# Fitting a helical minibinder to the strands of a hydrogenase regulator

Exposed β-strands pose a mixed chemical problem. Their nonpolar side chains favor burial, while their charges and free backbone groups need water or a polar partner. A helical binder, whose own backbone hydrogen bonds are largely occupied, must meet both demands with side chains. Here the target was the iron-only hydrogenase system regulator from an Actinomycetota bacterium, possibly a single domain of it. All structures and outcomes below were computed, and no affinity was measured.

Target sequence: MTSKSHLTARALVLASGPDNPAAAEVVSKTLSQFVYELIELQRIDLGGRTIIALLIAHDPAHFEAIRLDLEKMGPETNLDIAILEIED

Starting binder: SPEERAKREIVRIRRRALGVLKDDIDDLRENGGSEEEVERGFDYALRVAQIAIRAARGTISEETAIEEFRALAREVGDPEVRARLEAIVAE

Computed backbone of the complex, before any changes:
Amino acid sequence: MTSKSHLTARALVLASGPDNPAAAEVVSKTLSQFVYELIELQRIDLGGRTIIALLIAHDPAHFEAIRLDLEKMGPETNLDIAILEIED
Amino acid sequence: SPEERAKREIVRIRRRALGVLKDDIDDLRENGGSEEEVERGFDYALRVAQIAIRAARGTISEETAIEEFRALAREVGDPEVRARLEAIVAE
């Protein structure tokens, strides 16, 4: 079990597109392989389409692995997915 | 660094702009706004989200993203919503 003391970086995970499969589930399943903390979720839905953002705390050493895994999921799920690294 | 400041600006603008647009969409739904008005609000929100995603992917520069946010804010027809968005994208 990884210590939360390593969650020293913040990132914004962005997704938009069709909500089938559910975008929040796609993103959270991808992130579940990493230790992270969800700080905030924004979500807007209309007619089977969604816009979501997850503000997370993460281990800075994991950022590139998180980014690559998220980028792989975009084409597979027809979602526009990206991650922005931010400073505290 | 200038790059780090630009990234923080993109995150700030996206978060606040989507908050404004979500509030507007919710108000329209509760107060009998037309389906067309709700759809237009969502389309603006989608464009905000897409600008941030393109910048995150490196498809556009952070400077270009900020310019696109400014242009989008000016396009919004509802004067109250436009004023709030313009304030967010101003320095």
């Amino acid at each position: 079990m990884t210590s939360k003391s390593h969650l020293t970086a913040r990132a914004l995970v962005l997704a938009s597109g069709p909500d089938n499969p559910a975008a929040a589930e796609v993103v959270s399943k991808t992130l579940s392989q990493f230790v992270y903390e969800l700080i905030e979720l924004q979500r807007i839905d209309l007619g089977g389409r969604t816009i979501i953002a997850l503000l997370i705390a993460h281990d800075p050493a994991h950022f590139e692995a998180i980014r690559l895994d998220l980028e792989k999921m975009g084409p597979e799920t027809n979602l526009d997915i990206a991650i922005l690294e931010i400073e505290d | 660094s200038p790059e780090e400041r630009a990234k923080r600006e993109i995150v700030r603008i996206r978060r606040r702009a989507l908050g404004v647009l979500k509030d507007d969409i919710d108000d329209l739904r509760e107060n009998g706004g037309s389906e067309e008005e709700v759809e237009r609000g969502f389309d603006y929100a989608l464009r905000v989200a897409q600008i941030a995603i393109r910048a995150a992917r490196g498809t556009i520069s952070e400077e270009t993203a900020i310019e696109e946010f400014r242009a989008l804010a000016r396009e919004v027809g509802d004067p109250e919503v436009r004023a709030r968005l313009e304030a967010i994208v101003a320095e």

The 91-residue binder met the target with its first two helices. Each mutant was made from, and compared with, the running best.

## 1. R14->K and Y44->E

Binder R14, in helix 1, lay against target L14 and hydrogen-bonded to target Q42. Binder Y44, in helix 2, had no lasting target contact. Replacing them with lysine and glutamate was predicted to boost binding, and this mutant became the running best.

K14 kept both interactions and also reached target L12, while E44 stayed out of contact. Binder R57 gained a hydrogen bond to the target I81 backbone, and binder E39 lost its salt bridge to target R49. Lysine's slender chain may have suited the leucines, but neither replacement was tested alone.

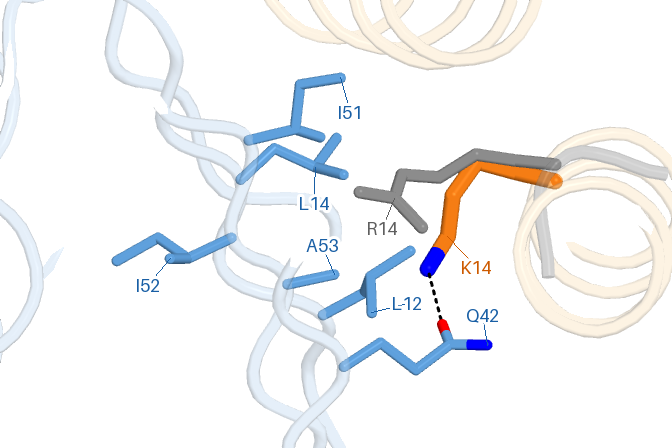
R14->K near target L12, L14 and Q42, with the old side chain gray, the new one orange and target residues blue. Dashes in these pictures mark polar contacts in a single prediction; only those that persist from model to model count as bonds in the text.

## 2. K7->R and A52->D

In helix 1, binder K7 rested on target L84; in helix 2, binder A52 grazed target L14. With arginine and aspartate in their places, predicted affinity was far lower.

No reliable bound arrangement emerged. A carboxylate beside a leucine could be costly to strip of water, although the arginine may have contributed.

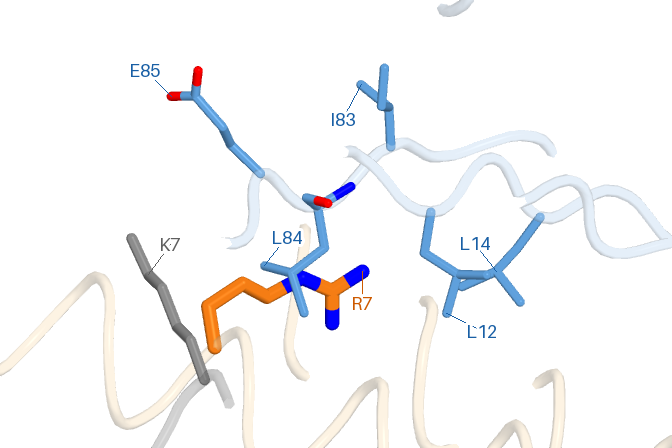
K7->R overlaid on the earlier design's pose, near target L12, L14 and L84.

## 3. K14->L and A45->F

Binder K14 touched target L12, L14 and Q42, and binder A45 in helix 2 brushed target I44 and I51. The mutant carrying leucine and phenylalanine was predicted to bind much worse.

It could not be placed on the target with confidence. Leucine cannot hydrogen-bond to Q42, and phenylalanine may have overfilled the alanine's space, but these effects were inseparable.

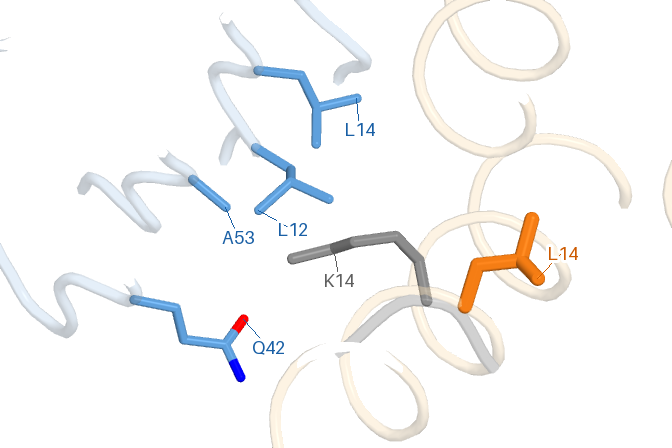
K14->L superimposed on the earlier pose, beside target L12, L14 and Q42.

## 4. R8->K and I10->W

Both positions lay in helix 1, where binder R8 skimmed target I86 and E87 and binder I10 skimmed target L84. Predicted affinity decreased sharply with lysine and tryptophan.

The binder shifted, and neither new residue held a contact. Binder K7 left target L84, and binder V11 left target L12. The bulky indole was a more plausible cause than the conservative lysine.

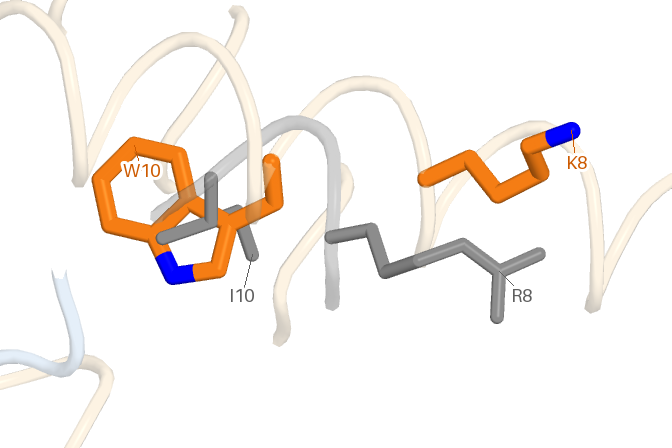
R8->K and I10->W, with the old binder laid onto the new pose and no target residue near enough to draw.

## 5. R15->Y

Binder R15, in helix 1, formed a salt bridge with target E40 and a backbone hydrogen bond with target Q42. Tyrosine was predicted to diminish binding.

Y15 kept the backbone bond, hydrogen-bonded to E40 and packed against target L12 and A53. However, binder K7 lost target L84, and binder R57 lost its salt bridge to target D80. The ring may have gained local contact by disturbing the wider fit.

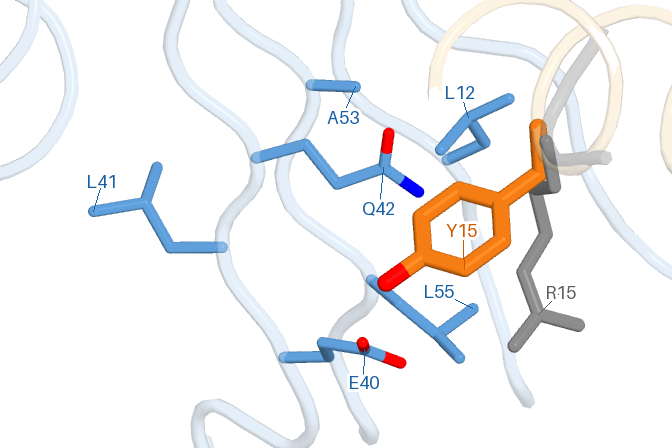
R15->Y among target L12, E40, Q42 and A53.

## 6. L18->Y and A49->W

Binder L18 in helix 1 lightly touched target Q42, I44, I51 and A53, while binder A49 in helix 2 just reached I51. Tyrosine and tryptophan together gave a far lower predicted affinity.

The modelled complex had no dependable pose. One or both rings may have been too large for the space over target I51.

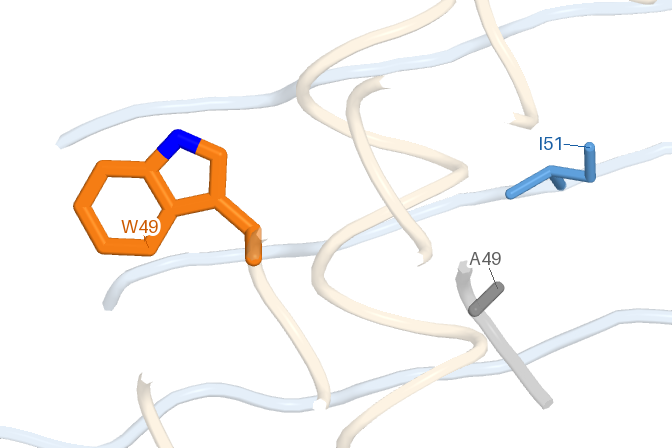
A49->W placed on the earlier design's pose, next to target I51.

## 7. R16->E and F42->Y

Binder R16 in helix 1 made no persistent target contact. Binder F42 in helix 2 nestled among target I44, D45, L46, R49, T50 and I51. With glutamate and tyrosine, predicted affinity increased, giving a new running best.

E16 remained out of contact. Y42 preserved most of the ring's packing and hydrogen-bonded to the target T50 backbone. Binder E39 regained its salt bridge to target R49 as binder D43 lost its own. Pairing a hydroxyl with the strand was a likely benefit, though E16 could have helped indirectly.

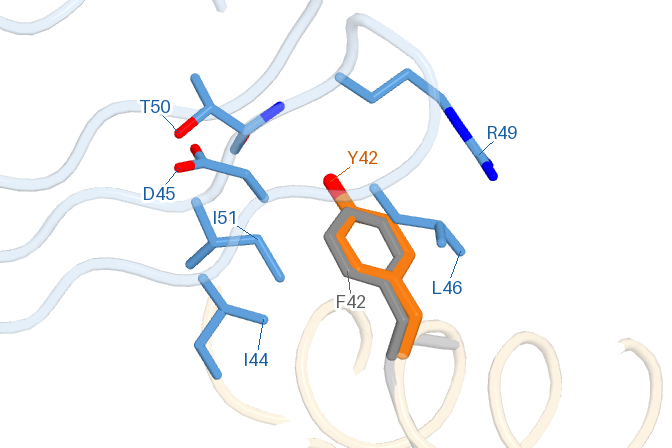
F42->Y beside target I44, L46, R49, T50 and I51.

## 8. L46->W and R57->H

In helix 2, binder L46 lay on target I51, and binder R57 formed a salt bridge with target D80 and a hydrogen bond with the target I81 backbone. Tryptophan and histidine were predicted to diminish binding severely.

The pose was too uncertain to assign contacts. The indole may have crowded I51, and the shorter, mostly neutral histidine would be a poor partner for D80.

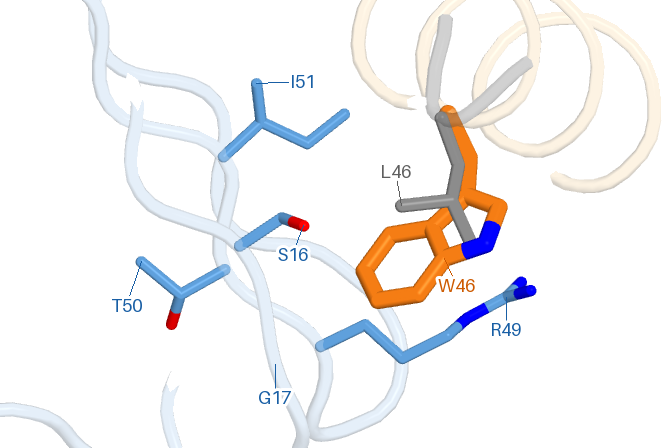
L46->W near target S16, R49 and I51.

## 9. A49->Q

Binder A49, in helix 2, made only glancing contact with target I51. The glutamine mutant was predicted to bind better and became the running best.

Q49 packed against target L14, S16 and I51 and hydrogen-bonded to the backbone of target A15 and I52. Binder L18 settled onto target I44 and I51, although binder K14 lost its bond to target Q42. Glutamine apparently had the reach to fill a gap, with an amide able to both donate and accept hydrogen bonds there.

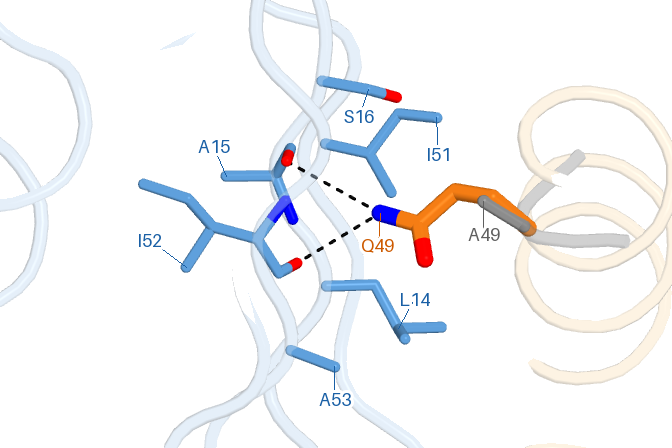
A49->Q among target L14, A15, S16, I51 and I52.

## 10. E39->I and Q49->S

Binder E39 in helix 2 touched target L46 and paired with target R49, while binder Q49 bonded to the backbone of target A15 and I52. Predicted affinity was lower with isoleucine and serine.

I39 only brushed target L46, and S49 only brushed target I51. Serine was probably too short to reach the backbone, but the lost salt bridge may also have mattered.

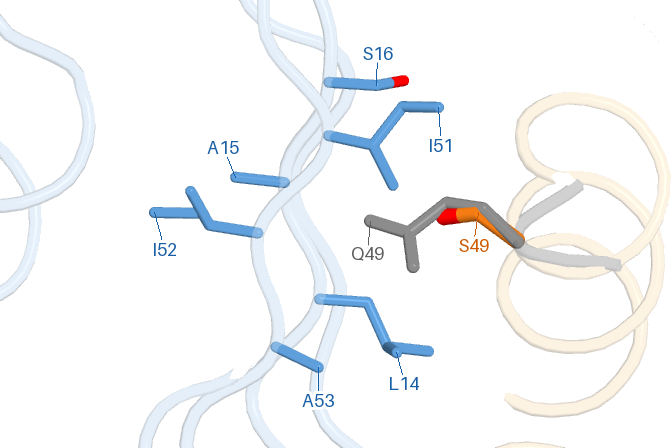
Q49->S near target A15, I51 and I52.

## 11. R8->K and G19->A

In helix 1, binder R8 rested on target I86 and binder G19 grazed target Q42. Lysine and alanine left predicted affinity essentially unchanged, so the running best was retained.

Both contacts persisted. This tolerance of K8, albeit in a later design, pointed toward I10->W as the problem in mutant 4.

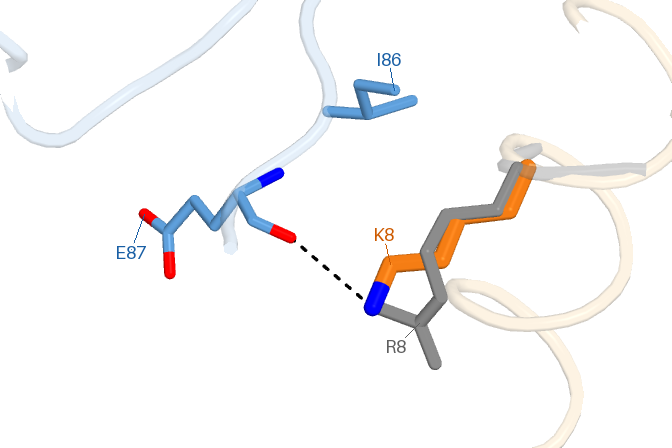
R8->K beside target I86 and E87.

## 12. R57->K

Binder R57 in helix 2 engaged the target D80 carboxylate and I81 backbone. The lysine mutant was predicted to bind about equally well and was not adopted.

K57 kept the salt bridge and traded the backbone bond for packing on target A82. Either long, positive side chain seemed adequate.

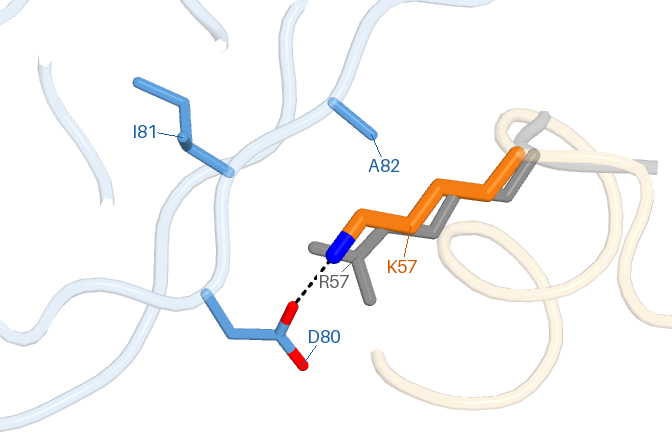
R57->K near target D80, I81 and A82.

## 13. I53->V

Binder I53, in helix 2, covered target L14, D80 and A82. Shortening it to valine made little difference to predicted affinity, and isoleucine stayed.

V53 lost D80 but held L14 and A82, suggesting that these nonpolar contacts were sufficient.

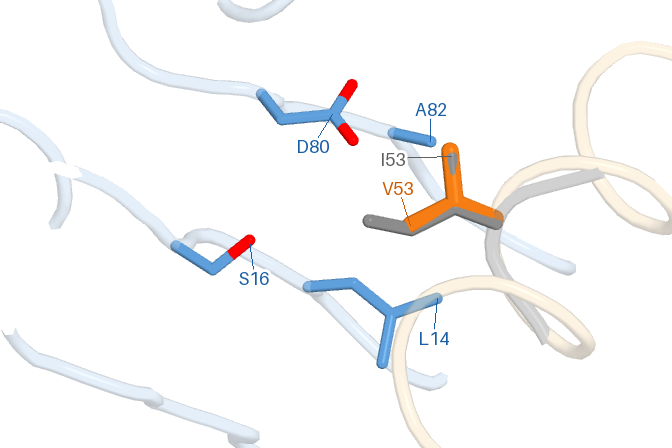
I53->V facing target L14, D80 and A82.

## 14. R29->D and A56->E

Binder R29 in helix 1 hydrogen-bonded to the target D45 backbone, and binder A56 in helix 2 sat against target L84. Predicted affinity decreased with aspartate and glutamate.

D29 had no stable contact. E56 lay against target I83 and L84, while binder V11 lost target L12 and binder Q49 lost target S16. A charge pressed against nonpolar residues, or repulsion between D29 and target D45, could have been responsible.

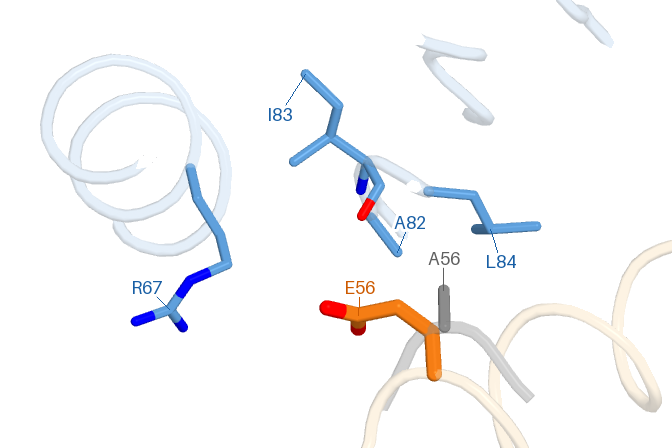
A56->E beside target A82, I83 and L84.

## 15. R29->L and L46->D

Binder R29 bonded to the target D45 backbone, and binder L46 packed against target I51. With leucine and aspartate, predicted binding was about the same, and neither replacement was kept.

L29 made no lasting contact, and D46 merely skimmed target S16 and I51. Binder V38 picked up target L46, perhaps in compensation. The contacts did not fully explain this tolerance.

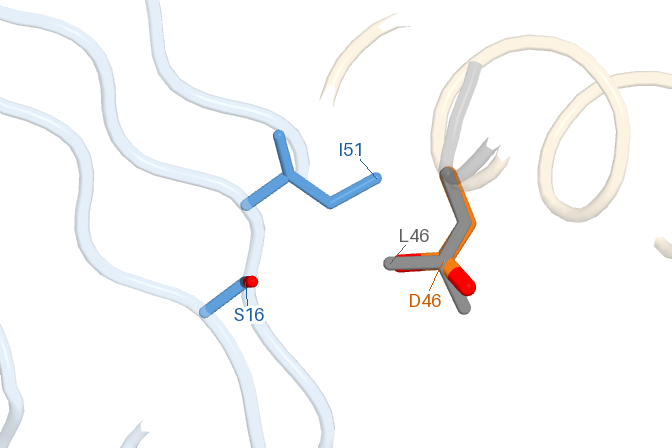
L46->D near target S16 and I51.

## 16. E4->D and R29->V

Near the start of helix 1, binder E4 bonded to the target E87 backbone but lay close to that residue's negative charge. Binder R29 bonded to the target D45 backbone. Aspartate and valine had little effect on predicted affinity and were not carried forward.

Neither held a target contact. The R29 bond again appeared dispensable, so its loss alone was unlikely to explain mutant 14.

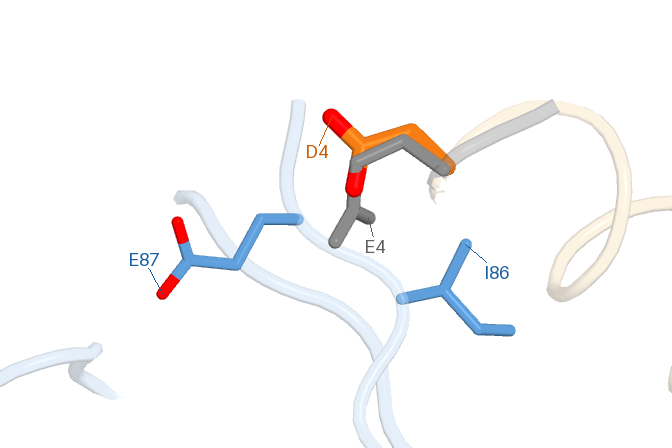
E4->D beside target I86 and E87.

## 17. Q49->W

Binder Q49 in helix 2 packed on target L14, S16 and I51 and bonded to the backbone of target A15 and I52. The tryptophan mutant was predicted to bind far worse.

W49 touched L14, A15, S16 and I51 but formed neither hydrogen bond. Binder V11, K14 and L18 lost their packing on target L84, L14 and I44, respectively. Since alanine had also lacked those bonds, the size of the drop suggested that the indole wedged helix 1 away as well.

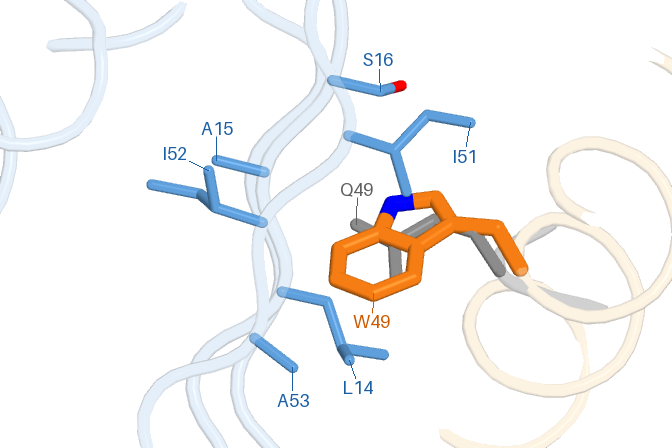
Q49->W among target L14, A15, S16 and I51.

## 18. E4->G and G19->A

In helix 1, binder E4 contacted target E87 and binder G19 skimmed target Q42. Predicted affinity held roughly steady with glycine and alanine, leaving the running best in place.

G4 barely reached E87, and A19 still skimmed Q42. Losing the glutamate's hydrogen bond may have been offset by relief of charge repulsion.

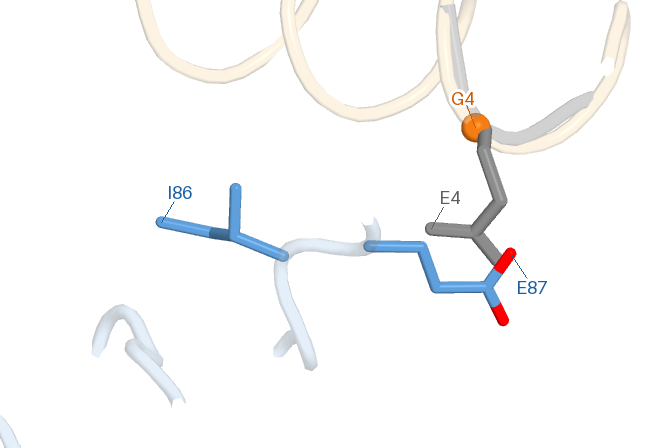
E4->G near target I86 and E87.

## 19. R8->V and R15->I

Binder R8 lay on target I86. Further along helix 1, binder R15 paired with target E40, touched target L55 and made a backbone bond with target Q42. The valine and isoleucine mutant had a similar predicted affinity and was not retained.

V8 still touched I86. I15 kept the backbone bond and packed on Q42 and L55 without the salt bridge. Tyrosine's cost in mutant 5 therefore seemed more a matter of shape than of lost charge.

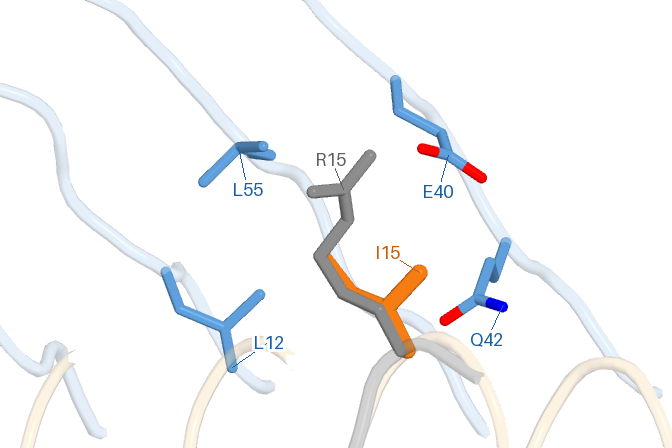
R15->I beside target E40, Q42 and L55.

## What the target favored

The overall best was mutant 9, which carried R14->K, R16->E, F42->Y, Y44->E and A49->Q. It had a confidently modelled interface and was predicted to bind far better than the starting design.

Final binder: SPEERAKREIVRIKREALGVLKDDIDDLRENGGSEEEVERGYDEALRVQQIAIRAARGTISEETAIEEFRALAREVGDPEVRARLEAIVAE

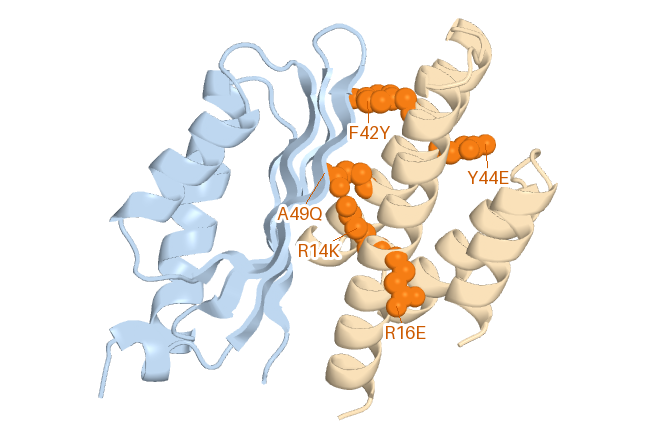
The final complex, with the target pale blue, the binder pale orange and side chains that differ from the start as orange spheres.

The predictions favored close nonpolar packing combined with side chains that hydrogen-bonded to the target's strand backbone. The clearest case was glutamine at binder position 49, reaching target A15 and I52. Tyrosine at binder 42, bonded to target T50, and lysine at binder 14, lying across target L12 and L14, also belonged to improved designs, though each arrived with another replacement.

Around them, modest nonpolar residues at binder 11, 18, 53 and 56 covered target L12, L14, I44, I51, A82 and L84. Arginine or lysine at binder 57 suited target D80. Binder positions 4, 8 and 29 were more forgiving, and position 15 accepted isoleucine alongside valine at 8.

The predictions disfavored tryptophan at binder 49 and tyrosine at 15. Paired replacements also cast suspicion on large rings at binder 10, 18, 45 and 46, and on carboxylates at 52 and 56. Against these strands, added bulk was a poor substitute for a side chain of suitable length with a polar tip that met the backbone.